# Substitutions in a minibinder directed at a hemerythrin family protein

## Sequences and site

Target, a hemerythrin family protein from a Rhodocyclaceae bacterium: MSKVIQWSDSLDIGIPEIDSQHQGLVDTINTLWEAIIHKADAGRVTQILDELQRYVVSHFTAEEALMRVQGYPRFEEHRAEHQVFRQRIQAARQCAESGDLPQLELLRYLTDWLVRHIQGGDRDYADYFESRRRPRSMVSRFVSALTGSRA

Starting minibinder, 92 residues: SPLEIIDRYIDAATDPRVRGILEFAKVLLREVEEDDEEDAEAIARALRGPNGILAAYRYAFPHLDEEEREEILTKFPEFRRIAERTARRLAQ

A model of the two together, with the target as the first chain:
Amino acid sequence: MSKVIQWSDSLDIGIPEIDSQHQGLVDTINTLWEAIIHKADAGRVTQILDELQRYVVSHFTAEEALMRVQGYPRFEEHRAEHQVFRQRIQAARQCAESGDLPQLELLRYLTDWLVRHIQGGDRDYADYFESRRRPRSMVSRFVSALTGSRA
Amino acid sequence: SPLEIIDRYIDAATDPRVRGILEFAKVLLREVEEDDEEDAEAIARALRGPNGILAAYRYAFPHLDEEEREEILTKFPEFRRIAERTARRLAQ
């Protein structure tokens, strides 16, 4: 089975739920690669881009919430990178519908962006999180929210 | 375990924003399960109840931006009273 991104431990950032989501993003990009090299029609390519877009919304929502909770000082810069990636996928989806999508250029962009983002910005936020250790009060507030305040 | 229950909510979620919120809650729940078995049992009980997903939303709400909040409130209007209380607390 052909892959454009090979998963390796160099892509782990040390937060298991986020590492699993990164693996899912890699898998989705590899699915797009397979569709493109097998000359799948525009409907199939659009469907895979829709799946990628939905997965990206879910993943970035989780990451951004973690960054806000931890007070990550470069949060706005990191979120701006997320916005650019989402916008590029949306534009690619529109091009796929019209038959104008430069498929190999898109794959190169997605591959390069994702690997660089994980190893750069995501590594930076994960290192920040590790250095500050999550305070017990954050866990206590979570427990209180789920159980109610002594209902 | 609370991780097993939250995974069922994640698997059932069709809205990607809701799924992202549940994934965030799962990161926090893993830490609780590692630290304190009694807290993990209390959380599992709350997540089994009729307010399980609402409790996760209540905790996550202050960490969402305005667009994310409105998207969720459009899809789950029953959360508006909780959202209004949380917004007043944050403004103070």

All structures and changes in binding described here were computed, and none was measured experimentally.

The site was largely helical. Binder helix 2 crossed a polar area of the target (Glu17, Gln21, Ser58, Thr61) and a nonpolar patch (Ala62, Ala65, Leu66, Val69). Together with helices 3 and 4, it also met a hydrophobic target segment bearing Phe142, Val143 and Leu146. Each variant was compared with the reference, the best design up to that point.

## E23T/A42Y

With E23T/A42Y, affinity for the target was predicted to stay about the same. Binder Glu23 had hydrogen-bonded to target Gln21, whereas the shorter Thr23 lay against target Ala62. Binder Tyr42 reached target Thr147 and Arg150, where alanine had only grazed Thr147. Gains and losses may have cancelled, and the starting design remained the reference.

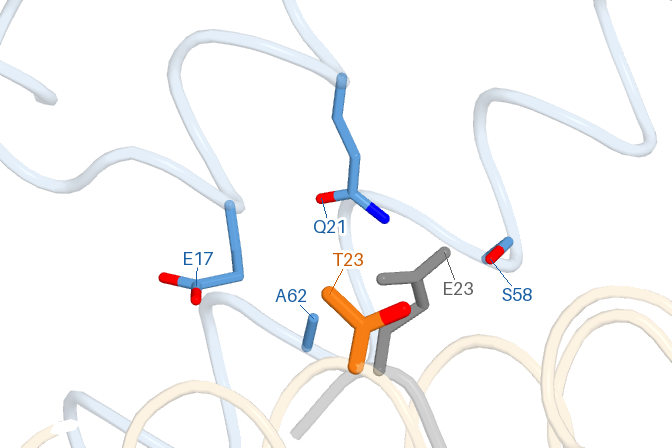
E23T near target Gln21 and Ala62, with the old side chain in gray, the new one in orange and target residues in blue. Here and below, any dashes link polar atoms that lie close in one sampled model; the text counts only contacts that most of the models share.

## Y59F/H63F

The prediction for Y59F/H63F was an improvement. Binder Tyr59 had contacted target Arg141, Phe142 and Ala145, while Phe59 rested on Phe142 and Leu146. In the binder loop, His63 had met target Arg68 and Val69, while Phe63 bridged Val69 and Phe142. Less polar rings plausibly suited this hydrophobic surface, although neither substitution was tested alone. Both were carried forward.

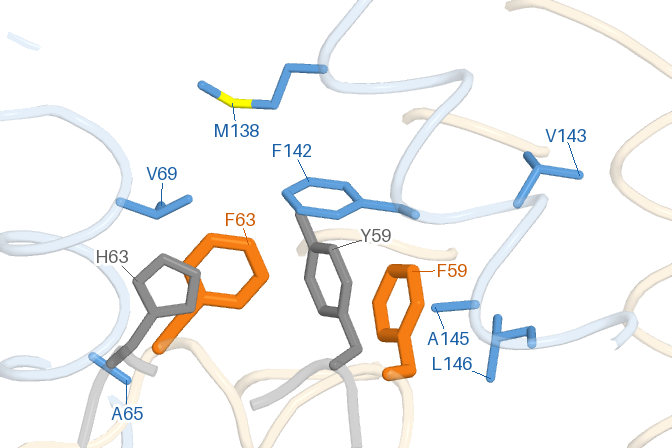
Y59F/H63F among target Val69, Phe142, Ala145 and Leu146.

## V27H/L64F

Modelling V27H/L64F suggested poorer binding. Binder His27 kept the contacts of valine with target Ile15, Glu17 and Leu66 and added a hydrogen bond to Glu17. Binder residue 64 only brushed target Arg68 in either form. Placing a polar ring beside two aliphatic side chains may have cost more than the hydrogen bond returned. The pair was discarded.

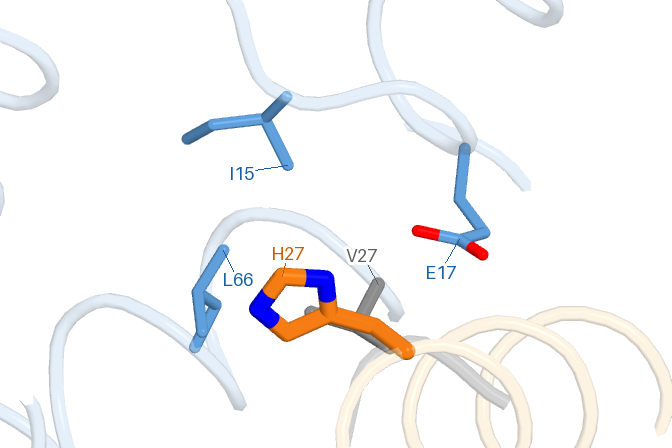
V27H beside target Ile15, Glu17 and Leu66.

## F24R/F59A

Given F24R/F59A, predicted binding dropped sharply. Binder Phe24 had covered target Ala62, Ala65, Leu66 and Val69, and binder Phe59 had lain against target Phe142 and Leu146. The variant could not be placed reliably, so its contacts were unknown. A charge at one nonpolar patch and a missing ring at the other probably undermined the interface. Both phenylalanines were retained.

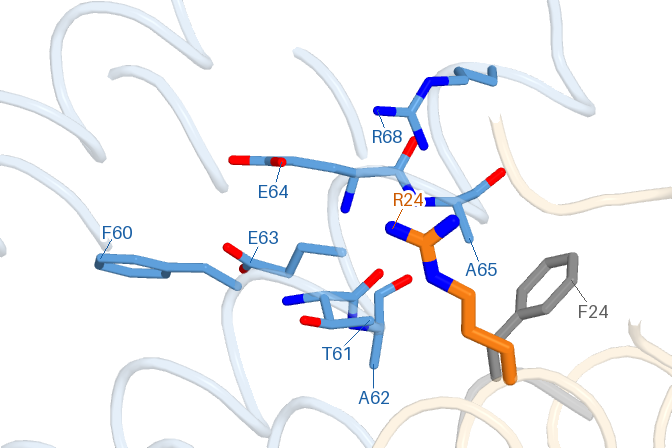
F24R laid onto the earlier design's pose, near target Thr61, Ala62, Ala65 and Arg68.

## P16E/L90Q

With P16E/L90Q in place, the target was predicted to be engaged about as well as by the reference. Binder Glu16 contacted target Arg54 and Val57, as proline had, while binder Gln90 lost the contact of leucine with target Ala145. Both positions appeared tolerant, but neither substitution was adopted.

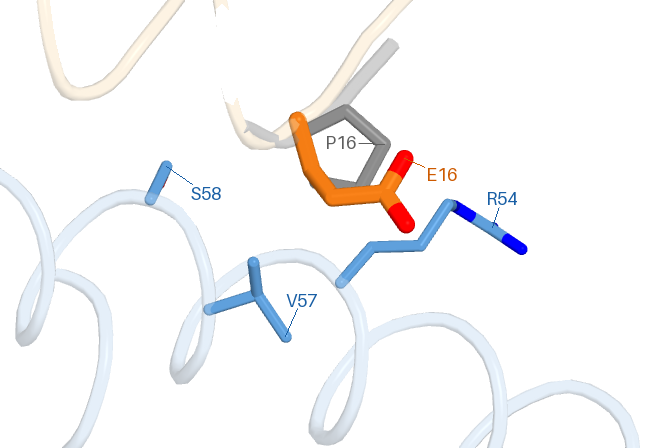
P16E beside target Arg54, Val57 and Ser58.

## I43M

The binder bearing I43M was predicted to engage the target less tightly than the reference. Binder Ile43 had touched target Leu146, and Met43 also reached Phe142 and Val143. These wider contacts did not explain the loss, though a longer, more flexible side chain may have been costlier to hold in place. Ile43 was kept.

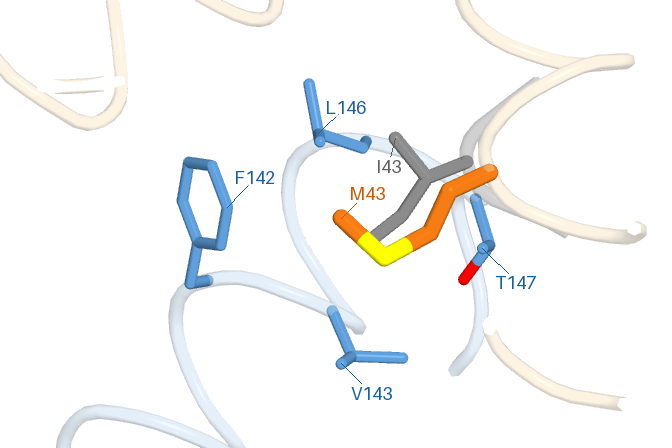
I43M near target Phe142, Val143 and Leu146.

## R30H

With R30H, affinity was expected to decrease. Binder Arg30 had lain against target Pro16 and formed a salt bridge with target Glu17. The shorter, mostly neutral histidine hydrogen-bonded to Glu17 but no longer reached Pro16. This single substitution suggested that reach and positive charge mattered here, and it was not adopted.

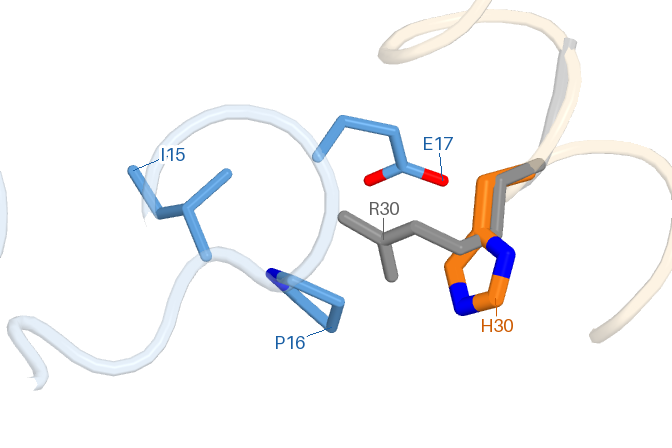
R30H beside target Ile15, Pro16 and Glu17.

## L29Y/D39L

L29Y/D39L amounted to a predicted setback. Binder residue 29 made no stable target contact before or after. Binder Leu39 touched target Ser140 and Ser144 as well as Val143, which aspartate had already met. Contacts lost elsewhere, including that of binder Leu28 with target Phe142, may have outweighed this gain. The reference was unchanged.

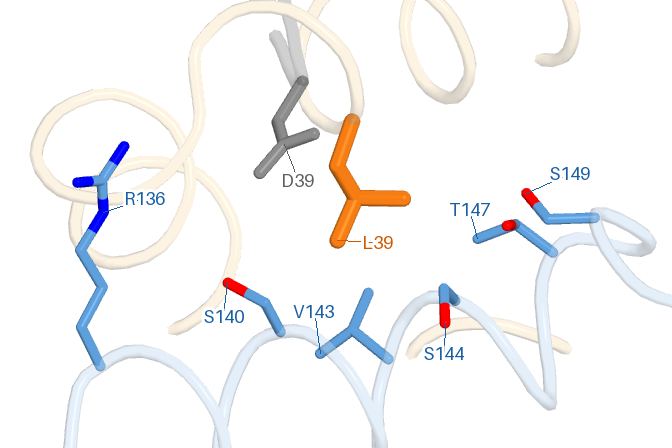
D39L near target Ser140, Val143 and Ser144.

## A56I

Modelling A56I suggested much better binding. Binder Ala56, in helix 4, had scarcely reached target Leu146, whereas Ile56 packed against it. Binder Phe63 also gained packing with target Ala65 and Arg68. The larger branched side chain probably filled spare space and may have adjusted how the binder sat. This variant became the reference.

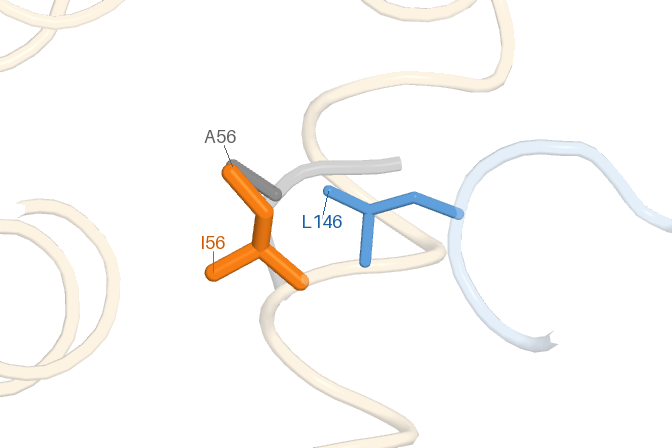
A56I beside target Leu146.

## G20T/L47W

Given G20T/L47W, computed binding fell steeply. Binder Gly20 had been in slight contact with target Ser58, Thr61 and Ala62, as had binder Leu47 with target Leu146. No dependable model of the new complex emerged. Threonine may have crowded the facing helix, or tryptophan may have been too large for its space. Neither was kept.

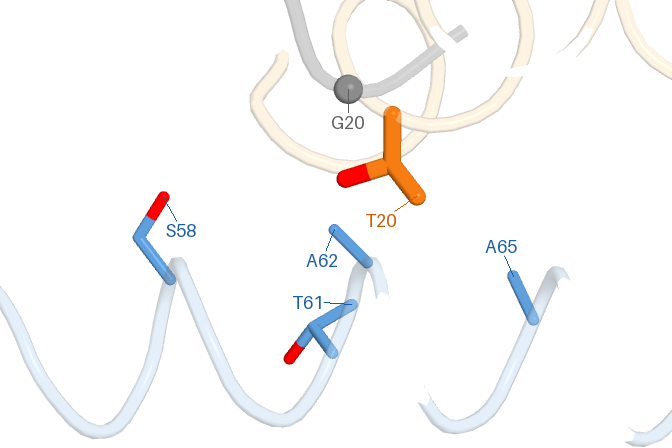
G20T near target Ser58, Thr61 and Ala62.

## R19P/E23R

With R19P/E23R in place, predicted engagement of the target was far worse than for the reference. Binder Pro19 largely lost the contact of arginine with target Ser58, and the hydrogen bond from binder residue 23 moved from target Gln21 to Ser58. Binder Pro16 and Arg17 lost their hydrogen bonds to target Ser58 and Thr61, respectively. Proline, which lacks a backbone amide hydrogen, may have distorted helix 2, although Arg23 could also have contributed. The pair was rejected.

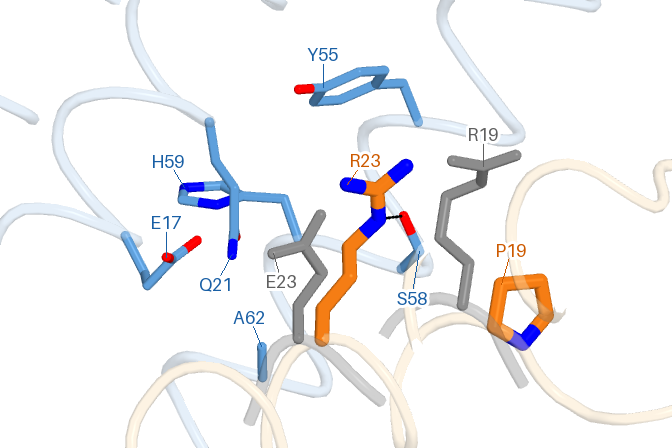
R19P/E23R near target Glu17, Gln21 and Ser58.

## L28M/L29A

The binder bearing L28M/L29A was predicted to hold the target more tightly than the reference did. Both binder positions kept their contact with target Phe142, and Met28 also reached target Met138. Elsewhere, binder Ala25 gained contact with target Phe142, and target Leu146 now met binder Ala46 and Leu47 in place of Ile56. A longer side chain beside a smaller one may have let this target segment settle more snugly. The substitutions were carried forward together.

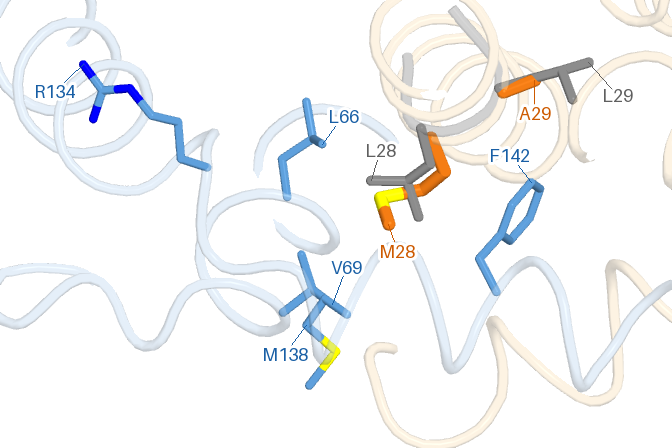
L28M/L29A near target Leu66, Met138 and Phe142.

## E23Q/I43V

With E23Q/I43V, affinity was expected to hold roughly steady. Binder Gln23 still touched target Gln21 but lost the hydrogen bond, and binder Val43 kept the contacts of isoleucine with target Val143 and Leu146. As in the Thr23 variant, the hydrogen bond seemed dispensable. The reference stood.

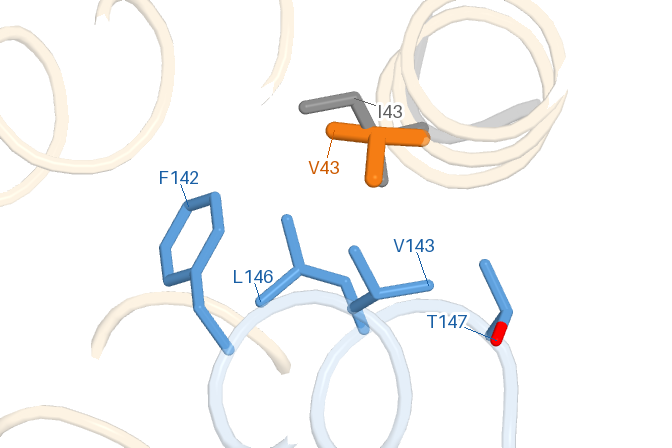
I43V, from the E23Q/I43V variant, near target Val143 and Leu146.

## I43V

On its own, I43V was a neutral change in the prediction. Binder Val43 again met target Val143 and Leu146. Set against the methionine result, this suggested that a compact, β-branched side chain suited the position. The reference kept isoleucine.

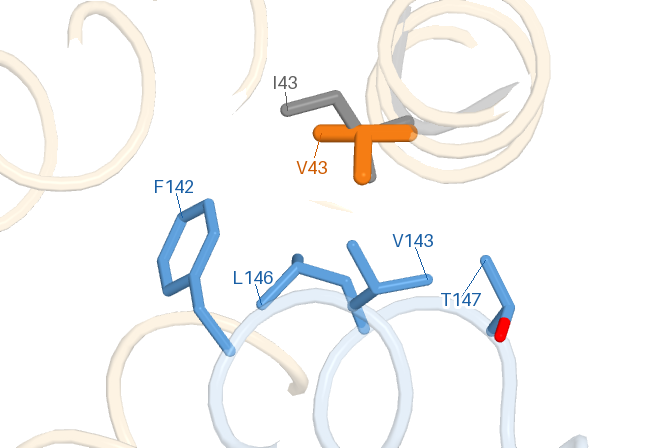
I43V beside target Phe142, Val143 and Leu146.

## E37P/I43V

Modelling E37P/I43V suggested essentially unchanged binding. Binder residue 37 had no persistent target contact as glutamate or proline, and Val43 behaved as before. Proline was perhaps tolerated because it lay near the start of helix 3, outside the interface. The pair was not adopted.

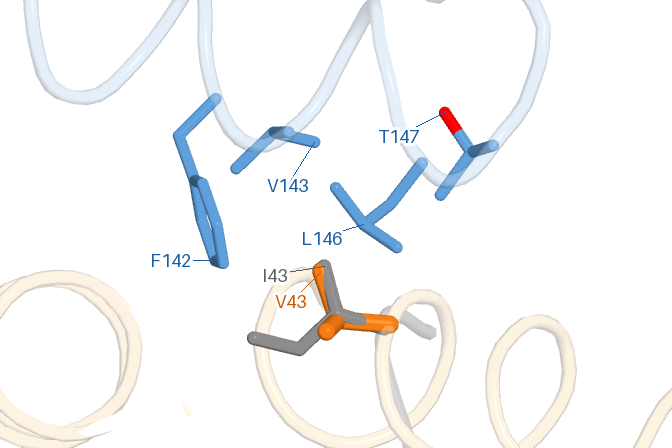
I43V, from the E37P/I43V variant, near target Val143, Leu146 and Thr147.

## Final design

Sequence of the best design overall: SPLEIIDRYIDAATDPRVRGILEFAKVMAREVEEDDEEDAEAIARALRGPNGILAIYRFAFPFLDEEEREEILTKFPEFRRIAERTARRLAQ

It carried L28M/L29A/A56I/Y59F/H63F and was predicted to bind far better than the starting design, through a confidently modelled interface.

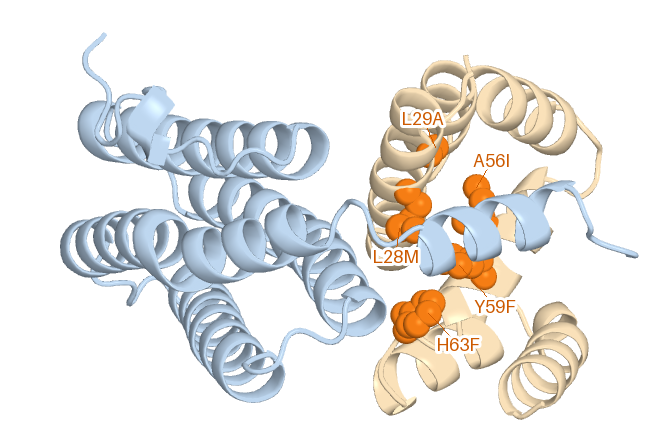
The final complex, with the target in pale blue, the binder in pale orange and side chains that differ from the start as orange spheres.

## Preferences of the target

The predictions favored hydrophobic coverage of two target surfaces, Ala62 to Val69 and Met138 to Leu146. On the binder, this meant phenylalanines at 24, 59 and 63, valine at 27, methionine at 28 paired with alanine at 29, and isoleucine or valine at 43. Isoleucine at 56 gave the only gain traced to a single substitution. At the polar edge, the predictions favored binder Arg30 opposite target Glu17, while binder positions 16 and 23 accepted some variation.

They disfavored histidine at binder position 30 and methionine at 43. Paired substitutions also argued, less directly, against polar or charged residues at 24 and 27, loss of the ring at 59, added bulk at 20 and 47, proline at 19 with arginine at 23, and tyrosine at 29 with leucine at 39. Touching more of the target did not by itself improve predicted binding.